A lysine stood out on one strand of the target, a cupin domain-containing protein from Flavobacteriaceae. Its positive side chain and its backbone were both within reach of the binder, a nanobody of 113 residues. All structures and outcomes described here were computed, and none was measured.

Target sequence: MNKNSITDIPIKGLNVTKIFTTDSTETLLISLEKGETFPTHTSPKTTLLVVLEGKIDFHIENKIVTLAKHQCYSFEKNIEHYVTAHKNSRFLIIR

Starting nanobody: DVQLQASGGGSVQAGGSLRLSCVASQNLSDDAVAGWYRQVPGSQRERVALIWEDIIFYAGSVEGRFTISRDNAKNSIYLQMNNLKPEDSAVYYCRANDGGDYWGQGTQVTVSS

This is the structural model for those sequences.
Amino acid sequence: MNKNSITDIPIKGLNVTKIFTTDSTETLLISLEKGETFPTHTSPKTTLLVVLEGKIDFHIENKIVTLAKHQCYSFEKNIEHYVTAHKNSRFLIIR
Amino acid sequence: DVQLQASGGGSVQAGGSLRLSCVASQNLSDDAVAGWYRQVPGSQRERVALIWEDIIFYAGSVEGRFTISRDNAKNSIYLQMNNLKPEDSAVYYCRANDGGDYWGQGTQVTVSS
Repeated sequence: MNKNSITDIPIKGLNVTKIFTTDSTETLLISLEKGETFPTHTSPKTTLLVVLEGKIDFHIENKIVTLAKHQCYSFEKNIEHYVTAHKNSRFLIIR
Repeated sequence: DVQLQASGGGSVQAGGSLRLSCVASQNLSDDAVAGWYRQVPGSQRERVALIWEDIIFYAGSVEGRFTISRDNAKNSIYLQMNNLKPEDSAVYYCRANDGGDYWGQGTQVTVSS
């Protein structure tokens, strides 16, 4: 496991980085530029999303959950979702 | 440590095509994050394409013209570049993130008018 700085990854387009991985869990850092979309997908596990900076809309099951810096949202495995960014945003996916 | 070797760059006329290849020294997991980036001198490195699980994402400037793919049996990541434009000229770098973050050495693409 290497030391990483979350802010070393610029917020341009969509970037996905696995920053921590074990046999049972992983943490992804997502950088999403204002106006970009993290396309529709599912998670194989119940997942916690944590917004580190910016503001996003989390689209799931025909609803929109707006999340800003330091807000968290959890969701069940195997449910389709996608994310749009109101501003340049960074968030964690913990699963 | 995984080492990535990029190749396939070269010089082409505008409208032409190139196929970039990136070979990893070790097997990558099926869910590794892979991508291609490019850099023009004096500018920041720009993400061109990303592939992760069933998600593929392209920069708007290349969408419809470039196709990223991977062949896990060959530990390889590809970028098919069609309808090339002079503004696509850059050094292209492949990336793989699979517990660590690994970058290829770059391959030059030059597109002339």

Numbering runs sequentially along each chain and follows no antibody scheme. That lysine, target Lys18, met Asp31 from the binder's CDR1 and Asn97 from CDR3. Along the same strand, target Val16 was covered by binder Val33, Leu50 and Trp52. CDR2 also reached target Phe38, Pro39 and His41, and its Glu53 paired with target Arg95. The binder had an Arg95 of its own, in CDR3. Each step mutated the baseline, meaning the best design up to that point, and was compared with it.

The first step, Asp31Ile/Val33Pro, came out as a large predicted setback. In CDR1, Asp31 had made a salt bridge and a backbone hydrogen bond with target Lys18, while Val33 had rested on target Val16. The variant could not be placed reliably on the target. Isoleucine cannot pair with a charge and proline restricts the backbone, so either could have been responsible.

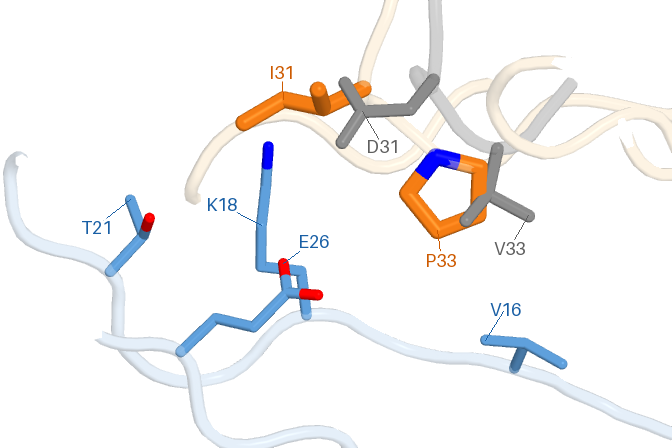
Asp31Ile/Val33Pro near target Val16, Lys18 and Glu26, with old side chains in gray, new ones in orange and target residues in blue. Throughout, dashed lines are the polar contacts of just the one model drawn; the text follows the consensus of the predictions, so the two can differ.

Bearing Arg95Glu, the binder was predicted to hold the target about as strongly as before. The CDR3 arginine had hydrogen-bonded to target Thr17, and glutamate found no lasting partner. Since even a charge reversal was tolerated, that bond seemed to contribute little in this design. The baseline kept its arginine.

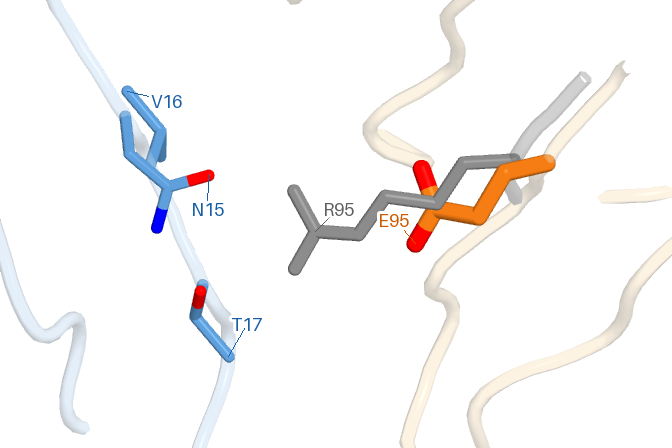
Binder Arg95Glu beside target Asn15, Val16 and Thr17.

Val33Trp was likely a severe setback for binding. Valine's contact with target Val16 gave way to a complex with no dependable arrangement. Binder Leu50 and Trp52 already gathered around the same target residue, so there was probably too little room for an indole ring.

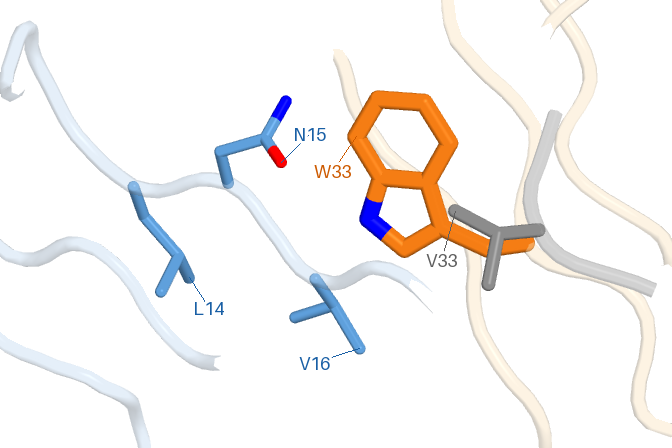
Val33Trp with target Leu14, Asn15 and Val16.

Predicted affinity after Asp31Ser was essentially unaltered. Serine kept the backbone hydrogen bond to target Lys18 and replaced the salt bridge with an ordinary hydrogen bond. It also removed a negative charge that had sat close to target Glu26, so the lost attraction and the relieved repulsion may have cancelled. The mutation was not carried forward.

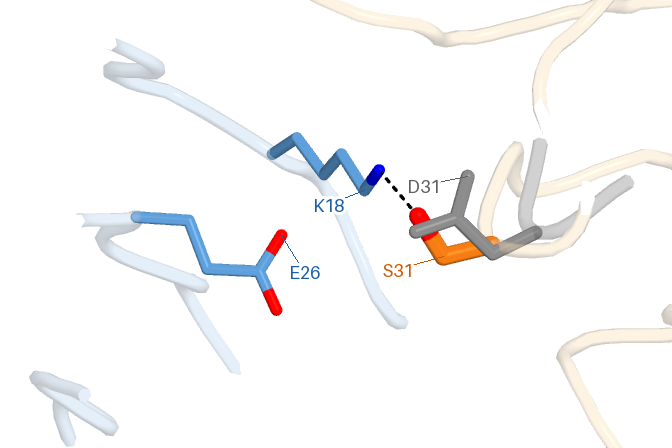
Asp31Ser beside target Lys18 and Glu26.

Benchmarked against the baseline, Asp31Glu/Leu50Tyr ranked far lower for predicted binding. Asp31 had engaged target Lys18, and Leu50 in CDR2 had lain against target Asn15 and Val16, but the variant's placement was too uncertain for new contacts to be read. Both side chains grew, which may have crowded the target strand, although their effects could not be separated.

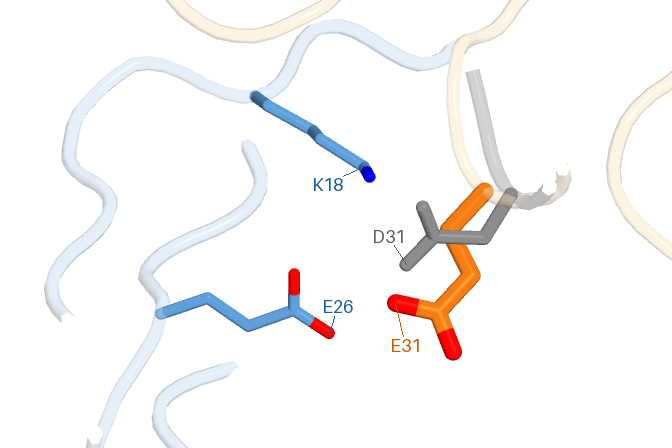
Asp31Glu near target Lys18 and Glu26, with the variant superimposed on the earlier design's pose.

Phe57Leu/Asp98Asn yielded a binder expected to be looser. In CDR2, leucine kept phenylalanine's contacts with target Leu14 and Pro39 but no longer reached Gly13. In CDR3, Asn98 hydrogen-bonded to target Lys18, which aspartate had only grazed, and binder Arg95 gained a bond to target Asn15. The added bonds did not rescue the design, perhaps because a flat ring covered the glycine better than a branched chain could.

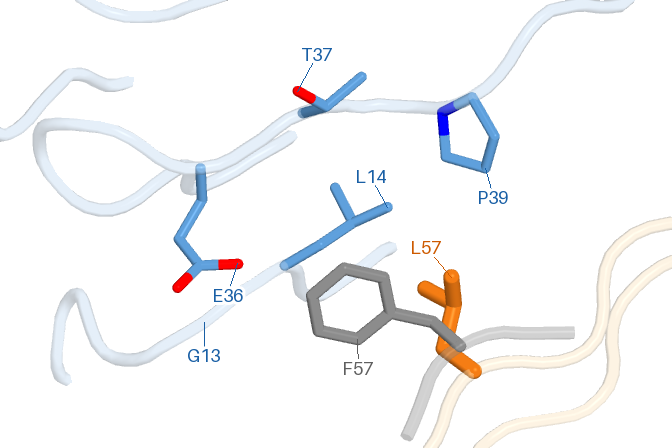
Phe57Leu among target Gly13, Leu14, Glu36 and Pro39.

The computed verdict on Glu53Phe/Asn97Val was a large setback. Glu53 had formed the salt bridge with target Arg95, while Asn97 had nestled against target Thr17 and Lys18 and hydrogen-bonded to the lysine's backbone. With hydrophobic side chains at both positions, no credible binding geometry emerged. Losing either polar link might have been enough.

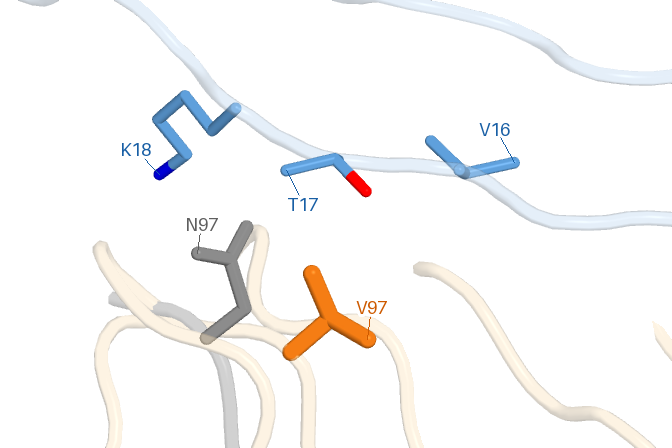
Asn97Val alongside target Val16, Thr17 and Lys18.

With Asp31Lys/Trp52Arg, the nanobody was predicted to bind far less strongly. Trp52 had spanned target Val16, Leu28, Phe38 and Arg95, a largely hydrophobic patch, and Asp31 had paired with target Lys18. The variant had no trustworthy position on the target. Placing positive charges opposite a lysine and an arginine was a plausible cause, as was removing the broad aromatic ring.

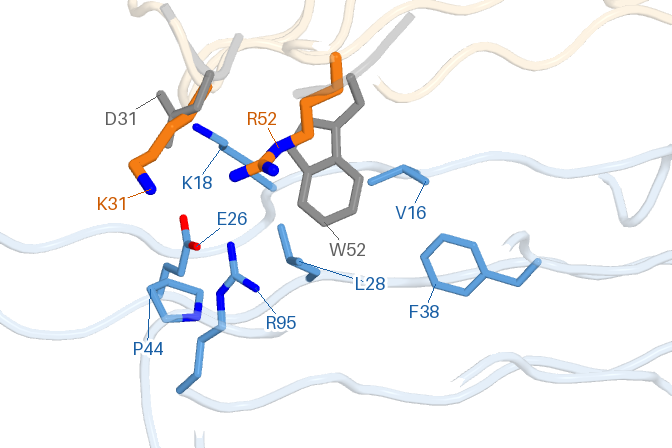
Asp31Lys/Trp52Arg overlaid on the earlier design's pose, with target Val16, Lys18, Leu28, Phe38 and Arg95.

Asn97Pro was probably a major setback. Asparagine had fitted against target Thr17 and Lys18, whereas the proline variant could not be docked with confidence. Proline has no hydrogen to donate to the lysine's backbone and may also have bent CDR3. This single mutation showed that position 97 was sensitive in its own right.

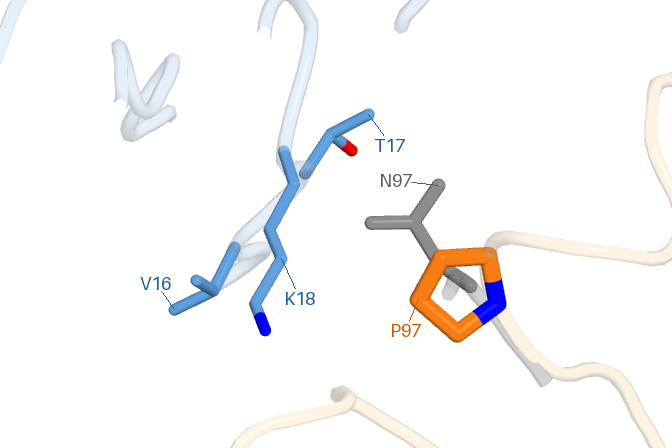
Asn97Pro near target Val16, Thr17 and Lys18, with the variant placed on the earlier design's pose.

Modelled affinity for Ala32Val/Asp98Trp was compromised. Both original residues had only brushed target Lys18, and neither replacement made a lasting contact. Elsewhere, binder Leu50 drew away from target Asn15, and Asn97 lost its packing against target Lys18. The extra bulk apparently disturbed neighbouring contacts, a cost not repaid by binder Asp31 ending up farther from target Glu26.

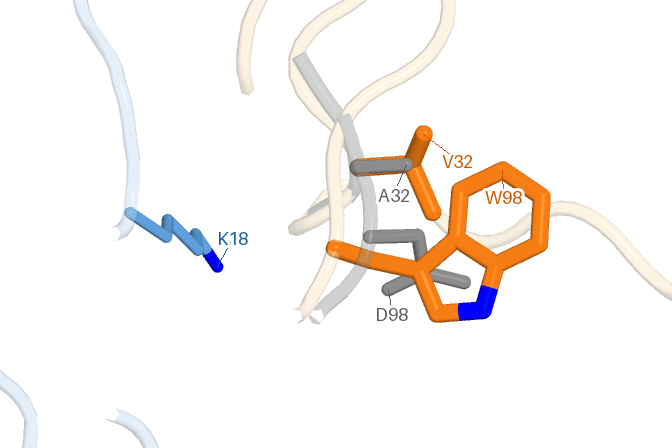
Ala32Val/Asp98Trp with target Lys18.

Set against the baseline, Leu50Glu/Arg95Asn ranked lower for computed binding. Where leucine had pressed on target Asn15 and Val16, glutamate merely skimmed the strand, and Asn95 did not keep the hydrogen bond to target Thr17. Binder Arg47 gained a bond to the backbone of target Lys12, but Asp31 lost its backbone bond to target Lys18. Because position 95 had already tolerated glutamate, the charge introduced beside the target's valine was the likelier, though unproven, cause.

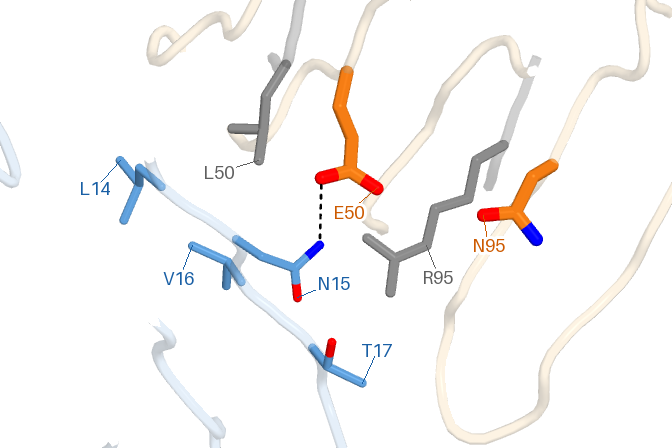
Leu50Glu/Arg95Asn along target Leu14, Asn15, Val16 and Thr17.

Ile55Val/Gly99Ala gave a binder predicted to be tighter, and it became the baseline. In CDR2, valine kept isoleucine's contacts with target Phe38, Pro39 and His41 despite being a carbon smaller. In CDR3, alanine just reached target Met1, where glycine had had no regular partner, and binder Arg95 gained a hydrogen bond to target Asn15. Alanine may have steadied the loop, but these small contact changes did not clearly explain the gain or assign it to either mutation.

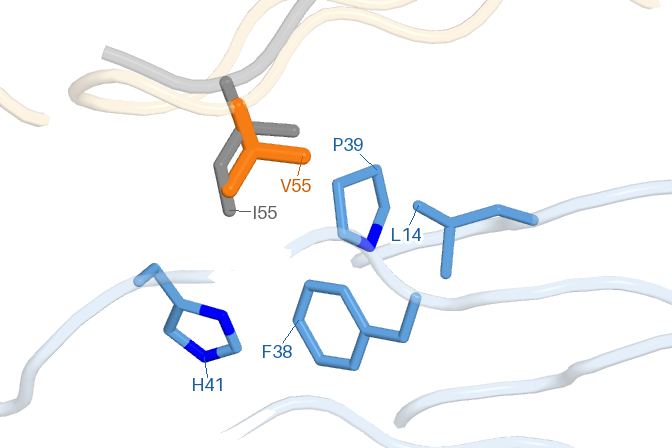
Ile55Val with target Leu14, Phe38, Pro39 and His41.

Asp31Ile, now made alone, amounted to a large predicted setback. The salt bridge and backbone hydrogen bond to target Lys18 disappeared, and isoleucine made no stable contact in their place. The binder shifted on the target, and its Arg95 lost the bond to target Asn15. Taken with the tolerated serine, this suggested that position 31 needed a polar partner for the lysine more than it needed a charge.

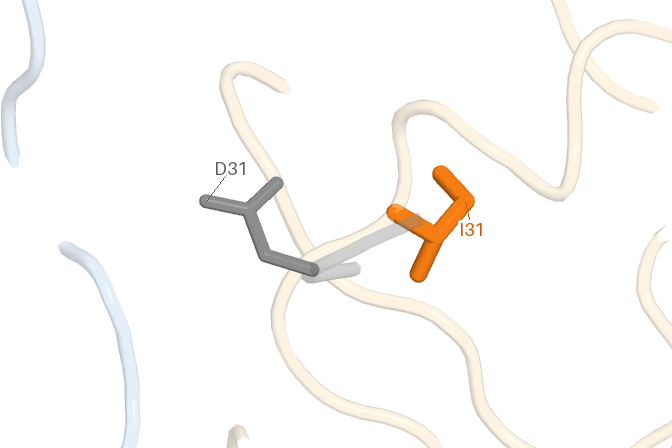
Asp31Ile with the old binder superimposed on the new pose and no target residue near enough to be drawn.

Carrying Glu53Tyr, the binder was expected to grip the target much less strongly. The salt bridge to target Arg95 was reduced to a glancing touch. Binder Trp52 also lost a contact it made in this baseline with target His41, although Asp31 gained packing against target Lys18. Both aromatic replacements at position 53 had fared badly, and this isolated one pointed to the importance of the charge pair.

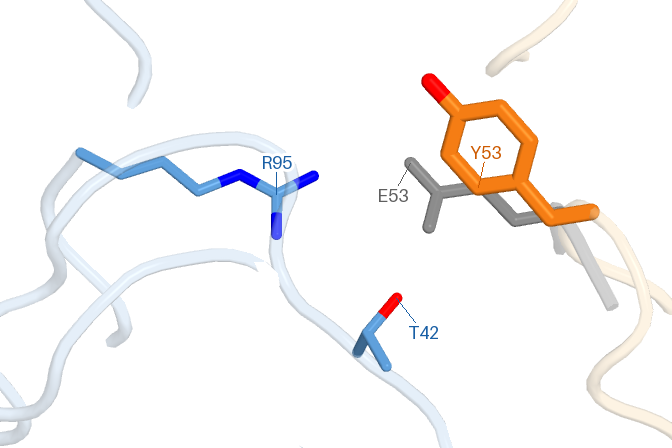
Glu53Tyr beside target Thr42 and Arg95.

Arg95Ile in the binder was likely a setback. In this baseline the arginine hydrogen-bonded to target Asn15, Thr17 and the backbone of Val16. Isoleucine kept none of this, and binder Asp31 lost its backbone bond to target Lys18. The contrast with the neutral Arg95Glu may have reflected the arginine's wider network here, or a poor tolerance for a hydrophobic group among polar neighbours.

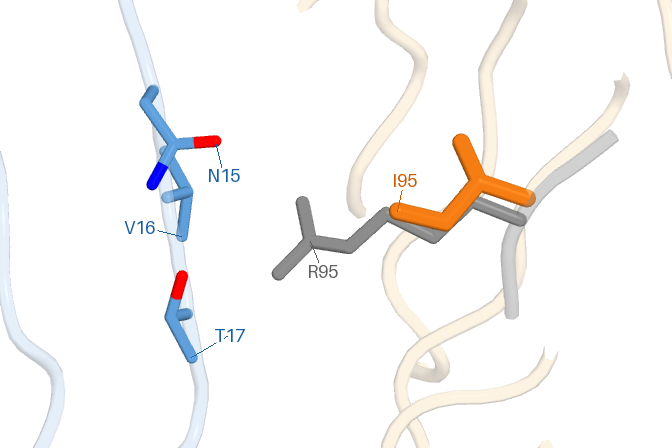
Binder Arg95Ile near target Asn15, Val16 and Thr17.

Predicted affinity fell with Leu50Ile. Leucine had covered target Asn15 and Val16, whereas isoleucine leaned on target Leu14. The two are the same size and similarly hydrophobic, but isoleucine branches closer to the backbone, so shape appeared to matter at this position.

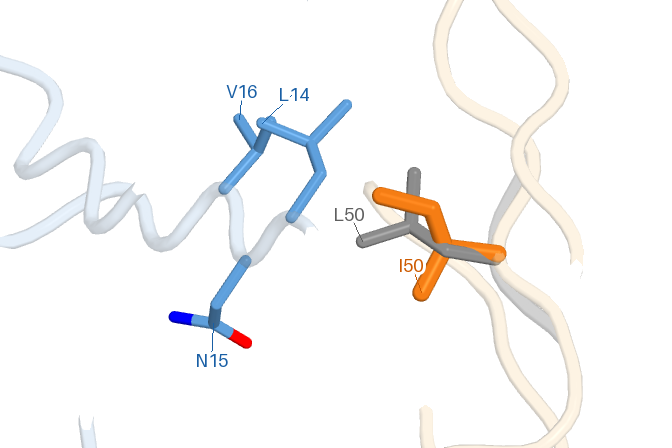
Leu50Ile against target Leu14, Asn15 and Val16.

Compared with the baseline, Leu50Tyr/Phe57Tyr ranked lower for modelled binding. Tyr50 extended leucine's coverage to target Leu14 and hydrogen-bonded to the backbones of Leu14 and Val16. Tyr57 stayed on target Gly13 and Leu14 but lost the contact that phenylalanine had by then made with Glu36. Meanwhile, binder Arg47 lost its bond to the backbone of target Leu14, and binder Arg95 lost those to target Asn15 and Thr17. The new hydrogen bonds seemed to have come at the expense of existing ones.

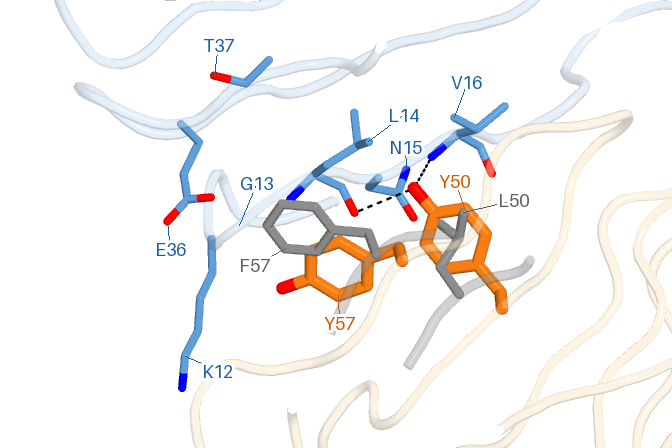
Leu50Tyr/Phe57Tyr with target Gly13, Leu14, Asn15, Val16 and Glu36.

Applied to this binder, Asp31Asn/Asp54Gln produced tighter predicted binding, and both mutations joined the baseline. Asn31 held target Lys18 through backbone and side-chain hydrogen bonds, giving up the salt bridge but also the like charge beside target Glu26. In CDR2, Asp54 had scarcely reached target His41, while the longer glutamine lay against it and hydrogen-bonded to target Thr42. Serine had made a similar trade at position 31 without benefit, which hinted at a contribution from Gln54, but neither mutation was tested alone.

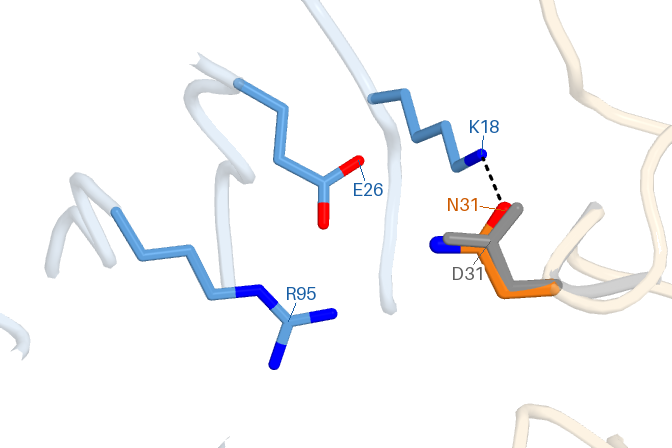
Asp31Asn with target Lys18, Glu26 and Arg95.

The prediction for Phe57Trp was an improvement, and the mutation was kept. Tryptophan preserved the packing on target Gly13 and Leu14 and formed a hydrogen bond with target Glu36, which phenylalanine had simply rested against. An indole offers both a flat face and an NH donor, which probably suited a nonpolar patch bordered by an acid.

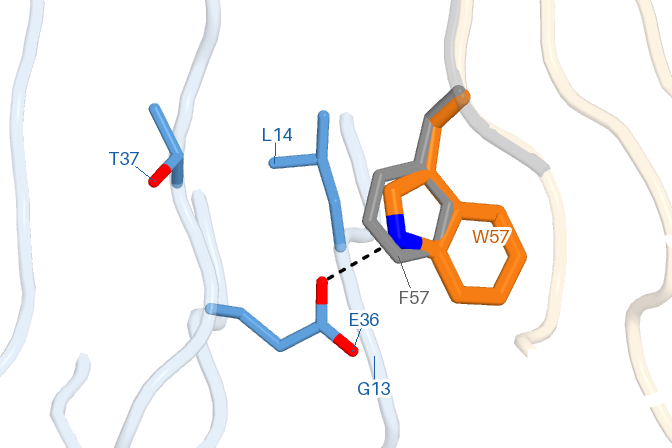
Phe57Trp beside target Gly13, Leu14, Glu36 and Thr37.

The best design overall was therefore Asp31Asn/Asp54Gln/Ile55Val/Phe57Trp/Gly99Ala. It ranked far above the starting nanobody for predicted binding, and its interface was modelled with confidence.

Final sequence: DVQLQASGGGSVQAGGSLRLSCVASQNLSDNAVAGWYRQVPGSQRERVALIWEQVIWYAGSVEGRFTISRDNAKNSIYLQMNNLKPEDSAVYYCRANDAGDYWGQGTQVTVSS

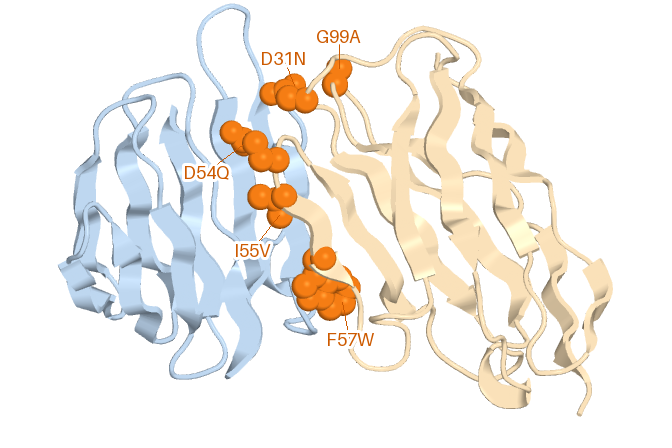
The whole final complex, with the target in pale blue, the binder in pale orange and the side chains that differ from the start as orange spheres.

Against this target, the predictions favored a closely fitted hydrophobic centre. Binder Val33, Leu50 and Trp52 surrounded target Val16, with the tryptophan extending to Leu28 and Phe38. A branched aliphatic residue at binder position 55 covered target Phe38, Pro39 and His41. An aromatic ring at 57 covered target Gly13 and Leu14, and did best as a tryptophan that also bonded to Glu36.

Around that centre, they favored well-matched polar partners. Target Lys18 was best served by Asn97 and a short hydrogen-bonding residue at 31, where the final asparagine also bonded to target Glu26; binder Asp98 supplied a salt bridge to the lysine in that design. Binder Glu53 paired with target Arg95, Gln54 reached target His41 and Thr42, and binder Arg47 and Arg95 bonded to the stretch around target Asn15.

The clearest things to avoid, on these predictions, were a hydrophobic residue at 31 or 95, great bulk at 33, early branching at 50, an aromatic in place of the acid at 53, and proline at 97. Paired mutations also cast doubt on long charged residues at 31, proline at 33, charge at 50 or 52, tyrosine at 50, and added bulk at 32 and 98.